Mutating a helical minibinder against an ArsR family regulator

The target was an ArsR family transcriptional regulator from Hyphomicrobiales, or possibly one domain of it.

Target sequence: MADPTRRTIFEKLAAGSMNASALREGMEISQPAMSQHLGVLRVAGLVREERRGRFVNYEVDPEGLALIAQWLAKYRAYWPARMEALKLLLKDMDQ

Its site was mostly helical, a run of aromatic and aliphatic side chains interspersed with arginine and lysine. An 82-residue minibinder met it chiefly through helices 3 and 4.

Starting binder sequence: SNELEFIRKVIEENLEYYFGPKYAKEFKKRSAKAKTVEELFDVAAEVAAMAGDPNAEEKLAMIFEAVDSKLFEYYIDELISQ

Predicted structure:
């Protein structure tokens, strides 16, 4: 089951890196709850810390996205042949 | 698998949107015994061809793009829900 709060956090970070205080804007969650959500996202490989001197920002982790892209690639491989088969069927029907 | 059922539902919903409920029902019937994603794509193309729609190729391409987009979100949700 999806977690709407963690999905919202991930989507905010997909739009740009930010710190935990900025992430909490517009969300009714505590600082400890935000820390827990970020921890889960980090363990899942979806976000990572970006250090800017004394400040810590969070950002989407490119390696997590690459893993998902690998999973998608096998399904994408199936559709070109099916698109071509449809094109041939439609041309035959027009004749 | 969970992916197979997810993809079946996405295709069914998009066939209904682009071709109407008759062809969504036909897909549901023909794909019920499908065991692979490849078979689901085969059935979707067959159903699109049956419609006789001059835009069937473009509509099927939109359906496959929807599958790709929805699978991306599906995997994100799987990882978020640990």
């Amino acid at each position: 089951m999806a977690d709407p709060t963690r999905r919202t956090i991930f989507e905010k970070l997909a739009a740009g890196s930010m710190n935990a205080s900025a992430l909490r804007e517009g969300m009714e969650i505590s600082q400890p709850a935000m820390s827990q959500h970020l921890g889960v996202l980090r363990v899942a490989g979806l976000v990572r810390e970006e250090r800017r001197g004394r400040f810590v920002n969070y950002e989407v982790d490119p390696e997590g996205l690459a893993l998902i892209a690998q999973w998608l690639a096998k399904y994408r491989a199936y559709w070109p042949a099916r698109m071509e088969a449809l094109k041939l069927l439609l041309k035959d029907m027009d004749q | 698998s969970n992916e197979l059922e997810f993809i079946r539902k996405v295709i069914e919903e998009n066939l209904e949107y682009y071709f109407g409920p008759k062809y969504a029902k036909e897909f549901k019937k023909r794909s019920a015994k499908a065991k692979t994603v490849e078979e689901l794509f085969d059935v979707a193309a067959e159903v699109a061809a049956m419609a006789g729609d001059p835009n069937a190729e473009e509509k099927l391409a939109m359906i496959f793009e929807a599958v790709d987009s929805k699978l991306f979100e599906y995997y994100i949700d799987e990882l978020i829900s640990q």

All structures and binding outcomes here were computed, not measured. Each candidate was made from the running best and compared with it, and mutations always refer to the binder.

Candidate 1. The first mutations were E57A/Y75W, both in helix 4. E57 had touched target M83 and formed a salt bridge with K87, while binder Y75 had rested against target I68, W71 and L72. Predicted affinity fell far below that of the starting design, which remained the running best. The variant could not be placed reliably on the target, so no new contacts could be read and neither mutation could be singled out.

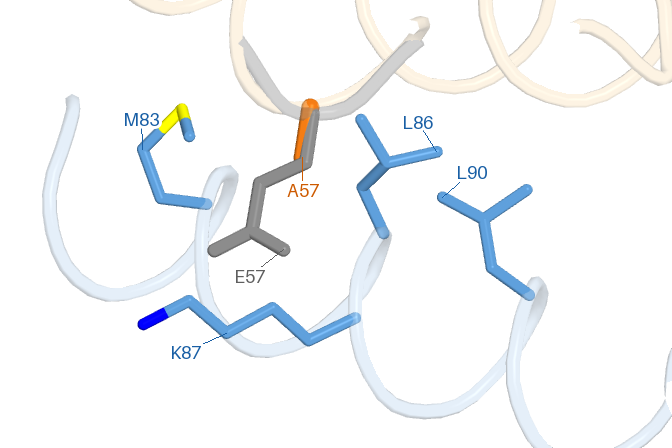
E57A near target M83, L86, K87 and L90, with the variant laid onto the earlier pose; in close-ups the old side chain is gray, the new one orange and target residues blue. The close-ups each come from a single predicted structure, whose polar contacts are dashed; the text follows the consensus of the predictions, so the two can differ.

Candidate 2. V37A/E73N changed a helix 3 valine that lay against target Y75 and Y78, and a helix 4 glutamate that only grazed target R7. Modelled binding improved, and this became the running best. A37 kept only the contact with target Y75, while N73 hydrogen-bonded to R7. The new bond may have helped, but neither mutation was tested alone. The improvement came despite losing the salt bridge from E57 to target K87.

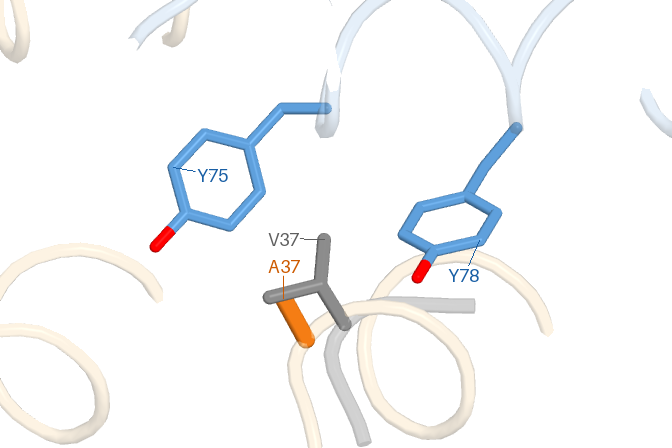
V37A beside target Y75 and Y78.

Candidate 3. L71V/Y75K altered two helix 4 residues: L71 had contacted target L72 and Y75, and binder Y75 had covered target I68, W71 and L72. Relative to the running best, predicted binding deteriorated. V71 now met target W71 and L72, and K75 reached only I68 and W71. A shorter side chain and a charged one probably covered this hydrophobic patch less well, though their effects could not be separated.

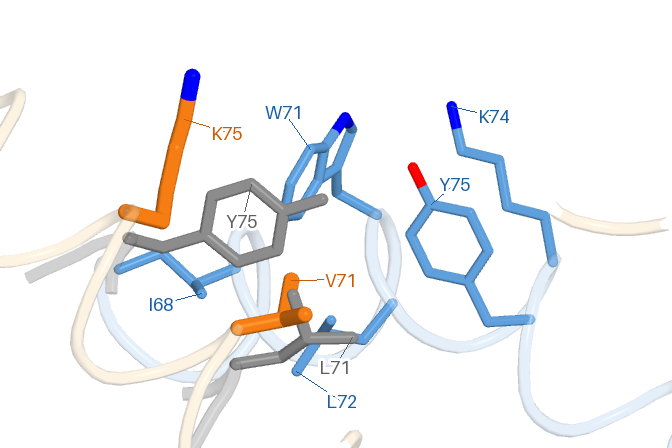
L71V/Y75K with target I68, W71, L72, K74 and Y75.

Candidate 4. L60N put an amide in place of a helix 4 leucine nestled against target M83 and L86. The complex was predicted to bind far less tightly than the running best. N60 merely brushed target W79 and M83, and nearby binder F64 lost M83. A short polar side chain was probably a poor match for methionine and leucine, whose nonpolar surfaces offer it little hydrogen bonding.

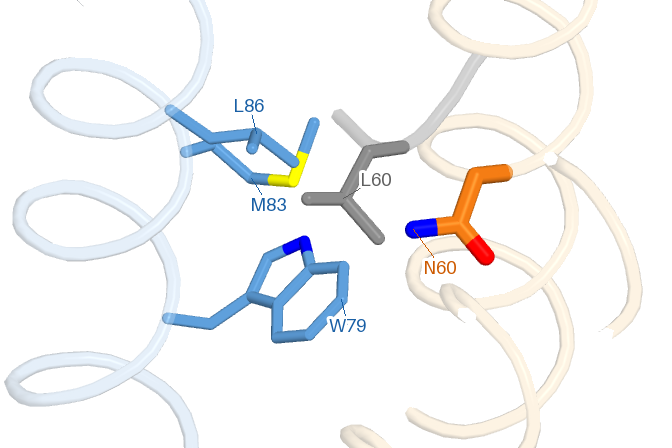
L60N near target W79, M83 and L86.

Candidate 5. F41W enlarged a helix 3 ring that sat among target Y75, Y78 and W79. The predicted change in binding was a large decrease. W41 kept Y75 and W79 but traded Y78 for R82, and binder E3 and A37 both lost their contacts with target Y75. The larger indole may have disturbed the fit around this aromatic cluster, and contacts gained elsewhere did not make up for it.

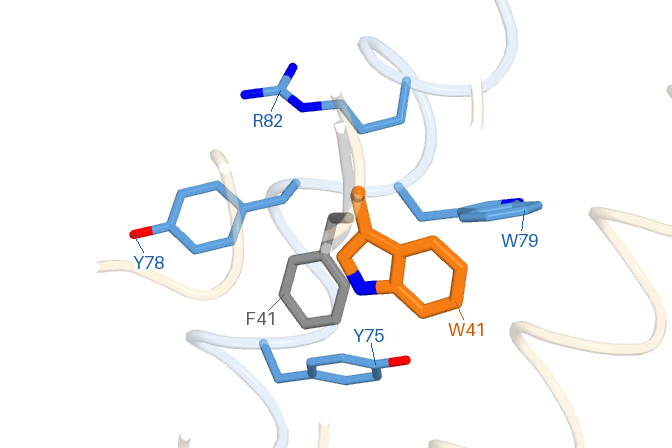
F41W among target Y75, Y78, W79 and R82.

Candidate 6. L60I/S81E changed the leucine on target M83 and L86, along with a serine in the binder's tail that hydrogen-bonded to the backbone of target M1. Computed affinity diminished versus the running best. I60 kept both partners, and E81 touched M1 and A2, bonding to the A2 backbone. Those contacts did not explain the decline, although three were lost elsewhere, including that of binder F72 with target L65.

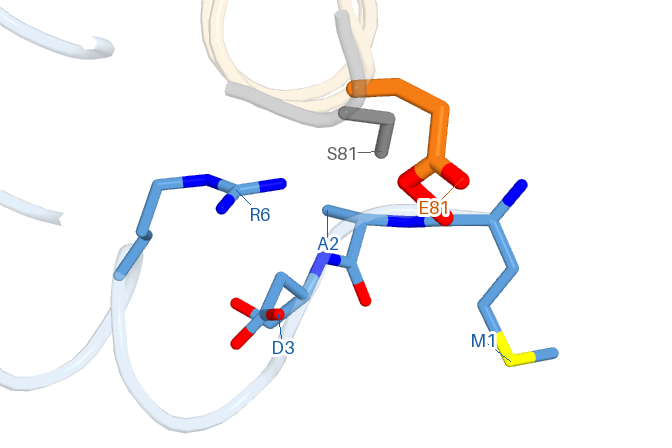
S81E near target M1, A2, D3 and R6.

Candidate 7. L60M replaced the same leucine, wedged against target M83 and L86, with a flexible, unbranched side chain. Predicted binding worsened. M60 retained L86 but not M83. Since methionine is also nonpolar, this suggested that the position depended on leucine's shape as well as its hydrophobicity.

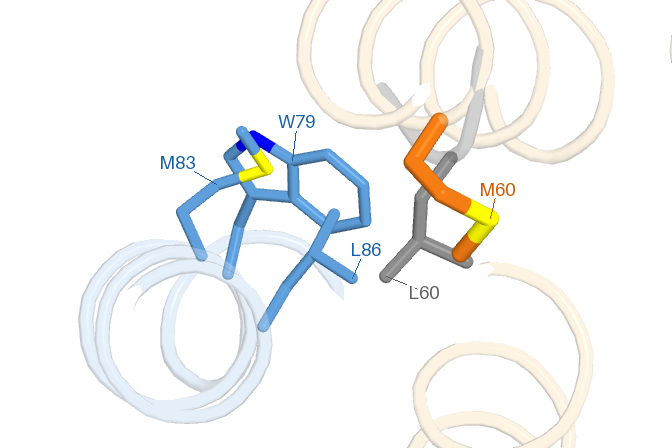
L60M near target W79, M83 and L86.

Candidate 8. E38I replaced a helix 3 glutamate that leaned on target Y78 and formed a salt bridge with R82. Against the running best, modelled binding deteriorated sharply. I38 touched only Y78. Isoleucine could supply nonpolar contact but no countercharge, so the lost pairing with the arginine was the likely cause, even with binder D42 still beside R82.

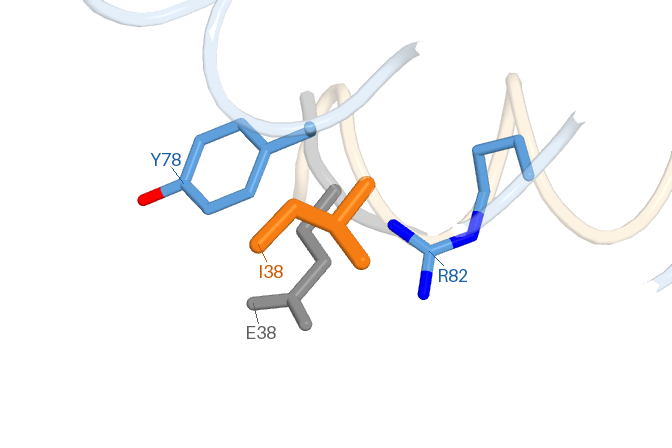
E38I beside target Y78 and R82.

Candidate 9. A45V added two methyl groups to a helix 3 alanine whose only partner was target R82. This variant was predicted to bind more tightly and became the running best. V45 kept R82 and also reached target A85 and L86, while binder E57 gained contact with L86. Valine probably filled space that alanine had left open along the target helix, burying more nonpolar surface.

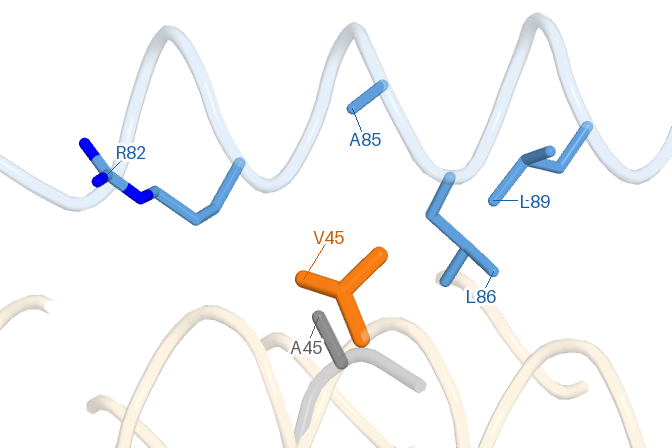
A45V with target R82, A85, L86 and L89.

Candidate 10. A37N introduced an amide where the helix 3 alanine touched target Y75. The computed change in binding was a decrease. N37 kept that contact and added a hydrogen bond to the tyrosine, but neighboring binder E38 lost its salt bridge with target R82. As with E38I, losing that pairing may have been costly, and a new hydrogen bond did not ensure a better interface.

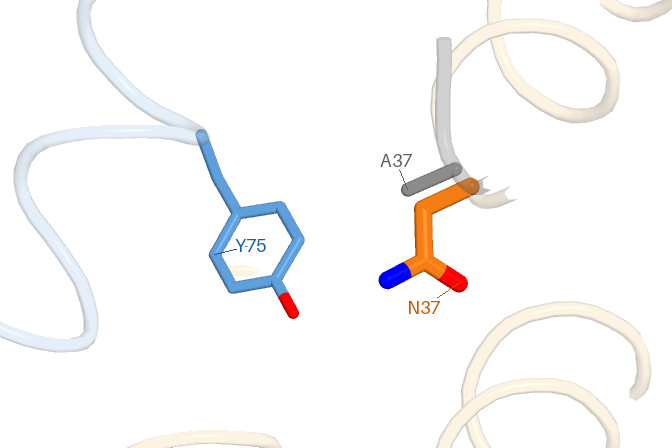
A37N beside target Y75.

Candidate 11. L79M/I80M changed the end of helix 4. L79 had contacted target L46, I68 and W71, while I80 had touched target R6, R7 and L41 and made a backbone hydrogen bond to R6. Predicted affinity improved, making this the running best. M79 kept the same partners, and M80 kept everything while adding target A2, F10 and L46. Methionine's longer reach at position 80 was a plausible reason, but it was not tested apart from L79M.

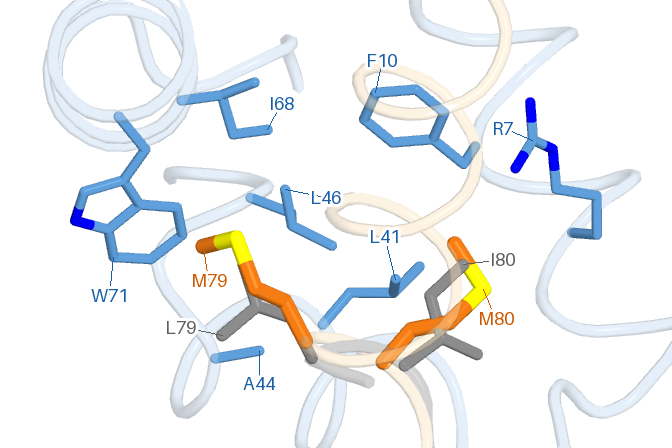
L79M/I80M with target R7, F10, L41, A44, L46, I68 and W71.

Candidate 12. A56F/L60V enlarged a helix 4 alanine touching target L90 and shortened the leucine on target M83 and L86. Modelled binding worsened greatly. F56 reached L86 as well as L90, but V60 made no lasting contact with the target, and binder V45 and A48 lost contacts too. The result fitted the earlier evidence for leucine at position 60, although the new ring may also have crowded helix 3.

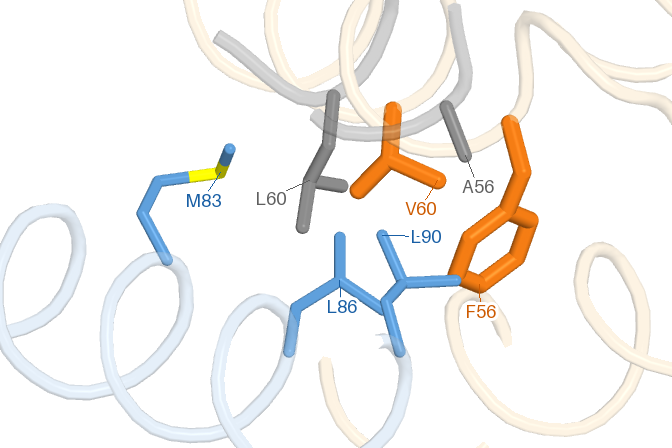
A56F/L60V near target M83, L86 and L90.

Candidate 13. E57Q removed the charge from a helix 4 glutamate that by then lay against target L86, K87 and L90. Predicted binding was essentially unchanged, and the running best was kept. Q57 touched the same three residues. With no salt bridge to lose in this design, a neutral side chain of similar size apparently served equally well.

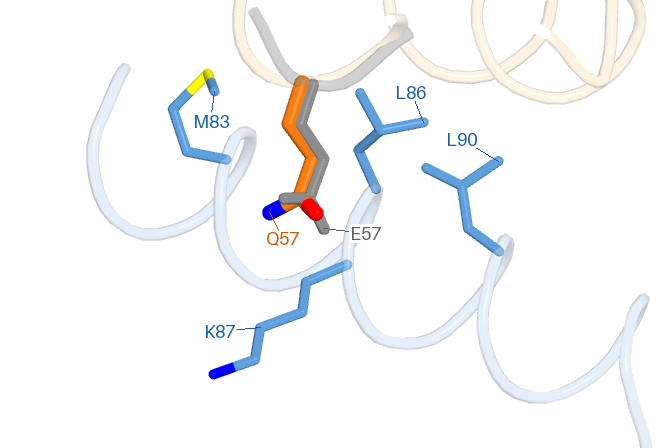
E57Q with target M83, L86, K87 and L90.

Candidate 14. A49M/M80G lengthened a helix 3 alanine touching target L89 and removed the side chain that spanned target A2, R6, R7, F10, L41 and L46. The complex was computed to bind far less tightly than the running best. The binder shifted on the target, with M49 meeting L86 and L89 and G80 only skimming V43. Losing so broad an anchor probably mattered, though the added bulk at position 49 could also have moved the binder.

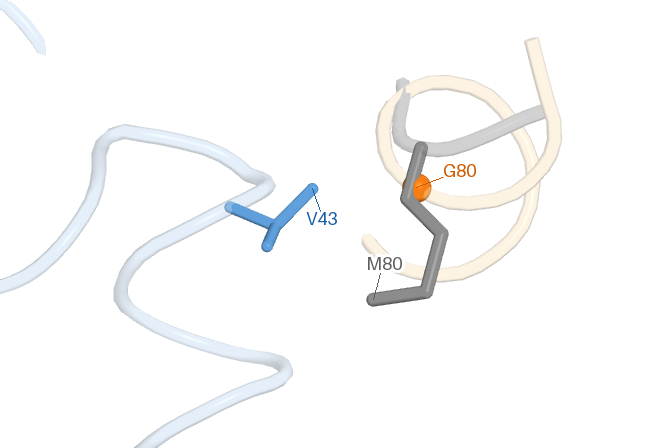
M80G near target V43, with the old binder laid onto the new pose.

Candidate 15. F41Y/E57G added a hydroxyl to the ring that now contacted target Y75, Y78, W79 and R82, and removed the side chain lying on target L86, K87 and L90. The predicted change in binding was a decrease. Y41 lost target Y75, and G57 had only faint contact with M83 and L86. Either loss could have contributed, as could glycine's tendency to destabilize a helix.

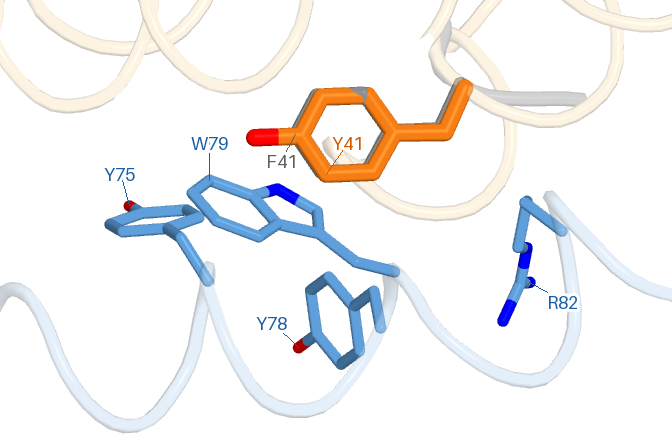
F41Y among target Y75, Y78, W79 and R82.

Candidate 16. F41Y/D42E paired the same change to the ring on target Y75, Y78, W79 and R82 with a lengthening of the helix 3 aspartate that formed a salt bridge with R82. Modelled affinity diminished versus the running best. E42 preserved the bridge, while Y41 again lost target Y75. As in the previous candidate, binder A48 lost target L86 and binder V67 lost target W79. The repetition pointed toward the shared tyrosine, though it was never tested alone.

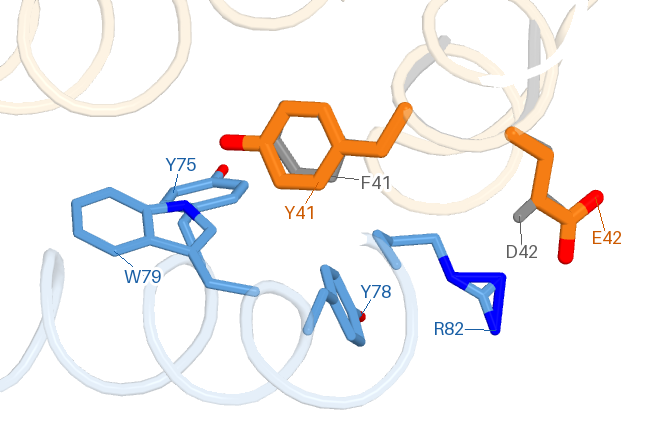
F41Y/D42E with target Y75, Y78, W79 and R82.

Candidate 17. F64I/Y75I replaced two helix 4 rings, F64 on target W79, R82 and M83, and binder Y75 on target I68, W71 and L72. Predicted binding worsened greatly. I64 lost R82, I75 kept all three partners, and binder A61 and D68 lost target M83 and W79, respectively. Isoleucine probably covered these surfaces less fully than a flat ring and suited the helix less well, but the two effects were not separated.

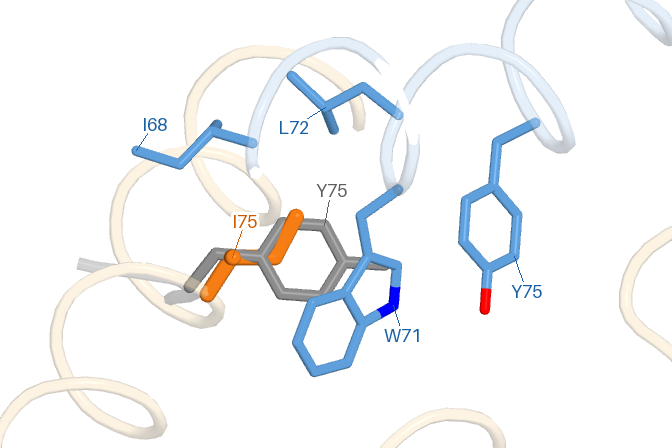
Y75I with target I68, W71, L72 and Y75.

The best design overall was candidate 11, carrying V37A/A45V/E73N/L79M/I80M. Its interface was modelled with confidence, and its predicted binding was far better than that of the starting design.

Final binder sequence: SNELEFIRKVIEENLEYYFGPKYAKEFKKRSAKAKTAEELFDVAVEVAAMAGDPNAEEKLAMIFEAVDSKLFNYYIDEMMSQ

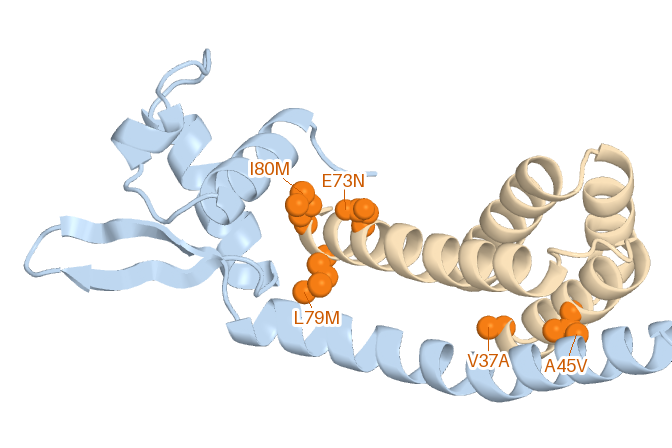
The whole final complex, with the target pale blue, the binder pale orange and side chains that differ from the start as orange spheres.

For this target, the predictions favored a closely fitted nonpolar interface. Its clearest features were binder L60 against target M83 and L86, binder F41 among the target's aromatic rings, and binder V45 reaching target A85 and L86. Keeping rings at binder positions 64 and 75, leucine at 71 and methionines at 79 and 80 was also favored, although that evidence came from paired mutations.

Among polar contacts, the predictions favored an acid at binder position 38 facing target R82, with binder D42 alongside. Alanine at 37 and an asparagine at 73 bonding to target R7 did well together, while position 57 accepted glutamate or glutamine. The changes to avoid were replacing L60, even with another hydrophobic residue, enlarging F41, removing the charge at 38 or putting asparagine at 37. Lysine on the target's hydrophobic patch and glycine at contact positions in helix 4 also appeared only in candidates predicted to bind less well.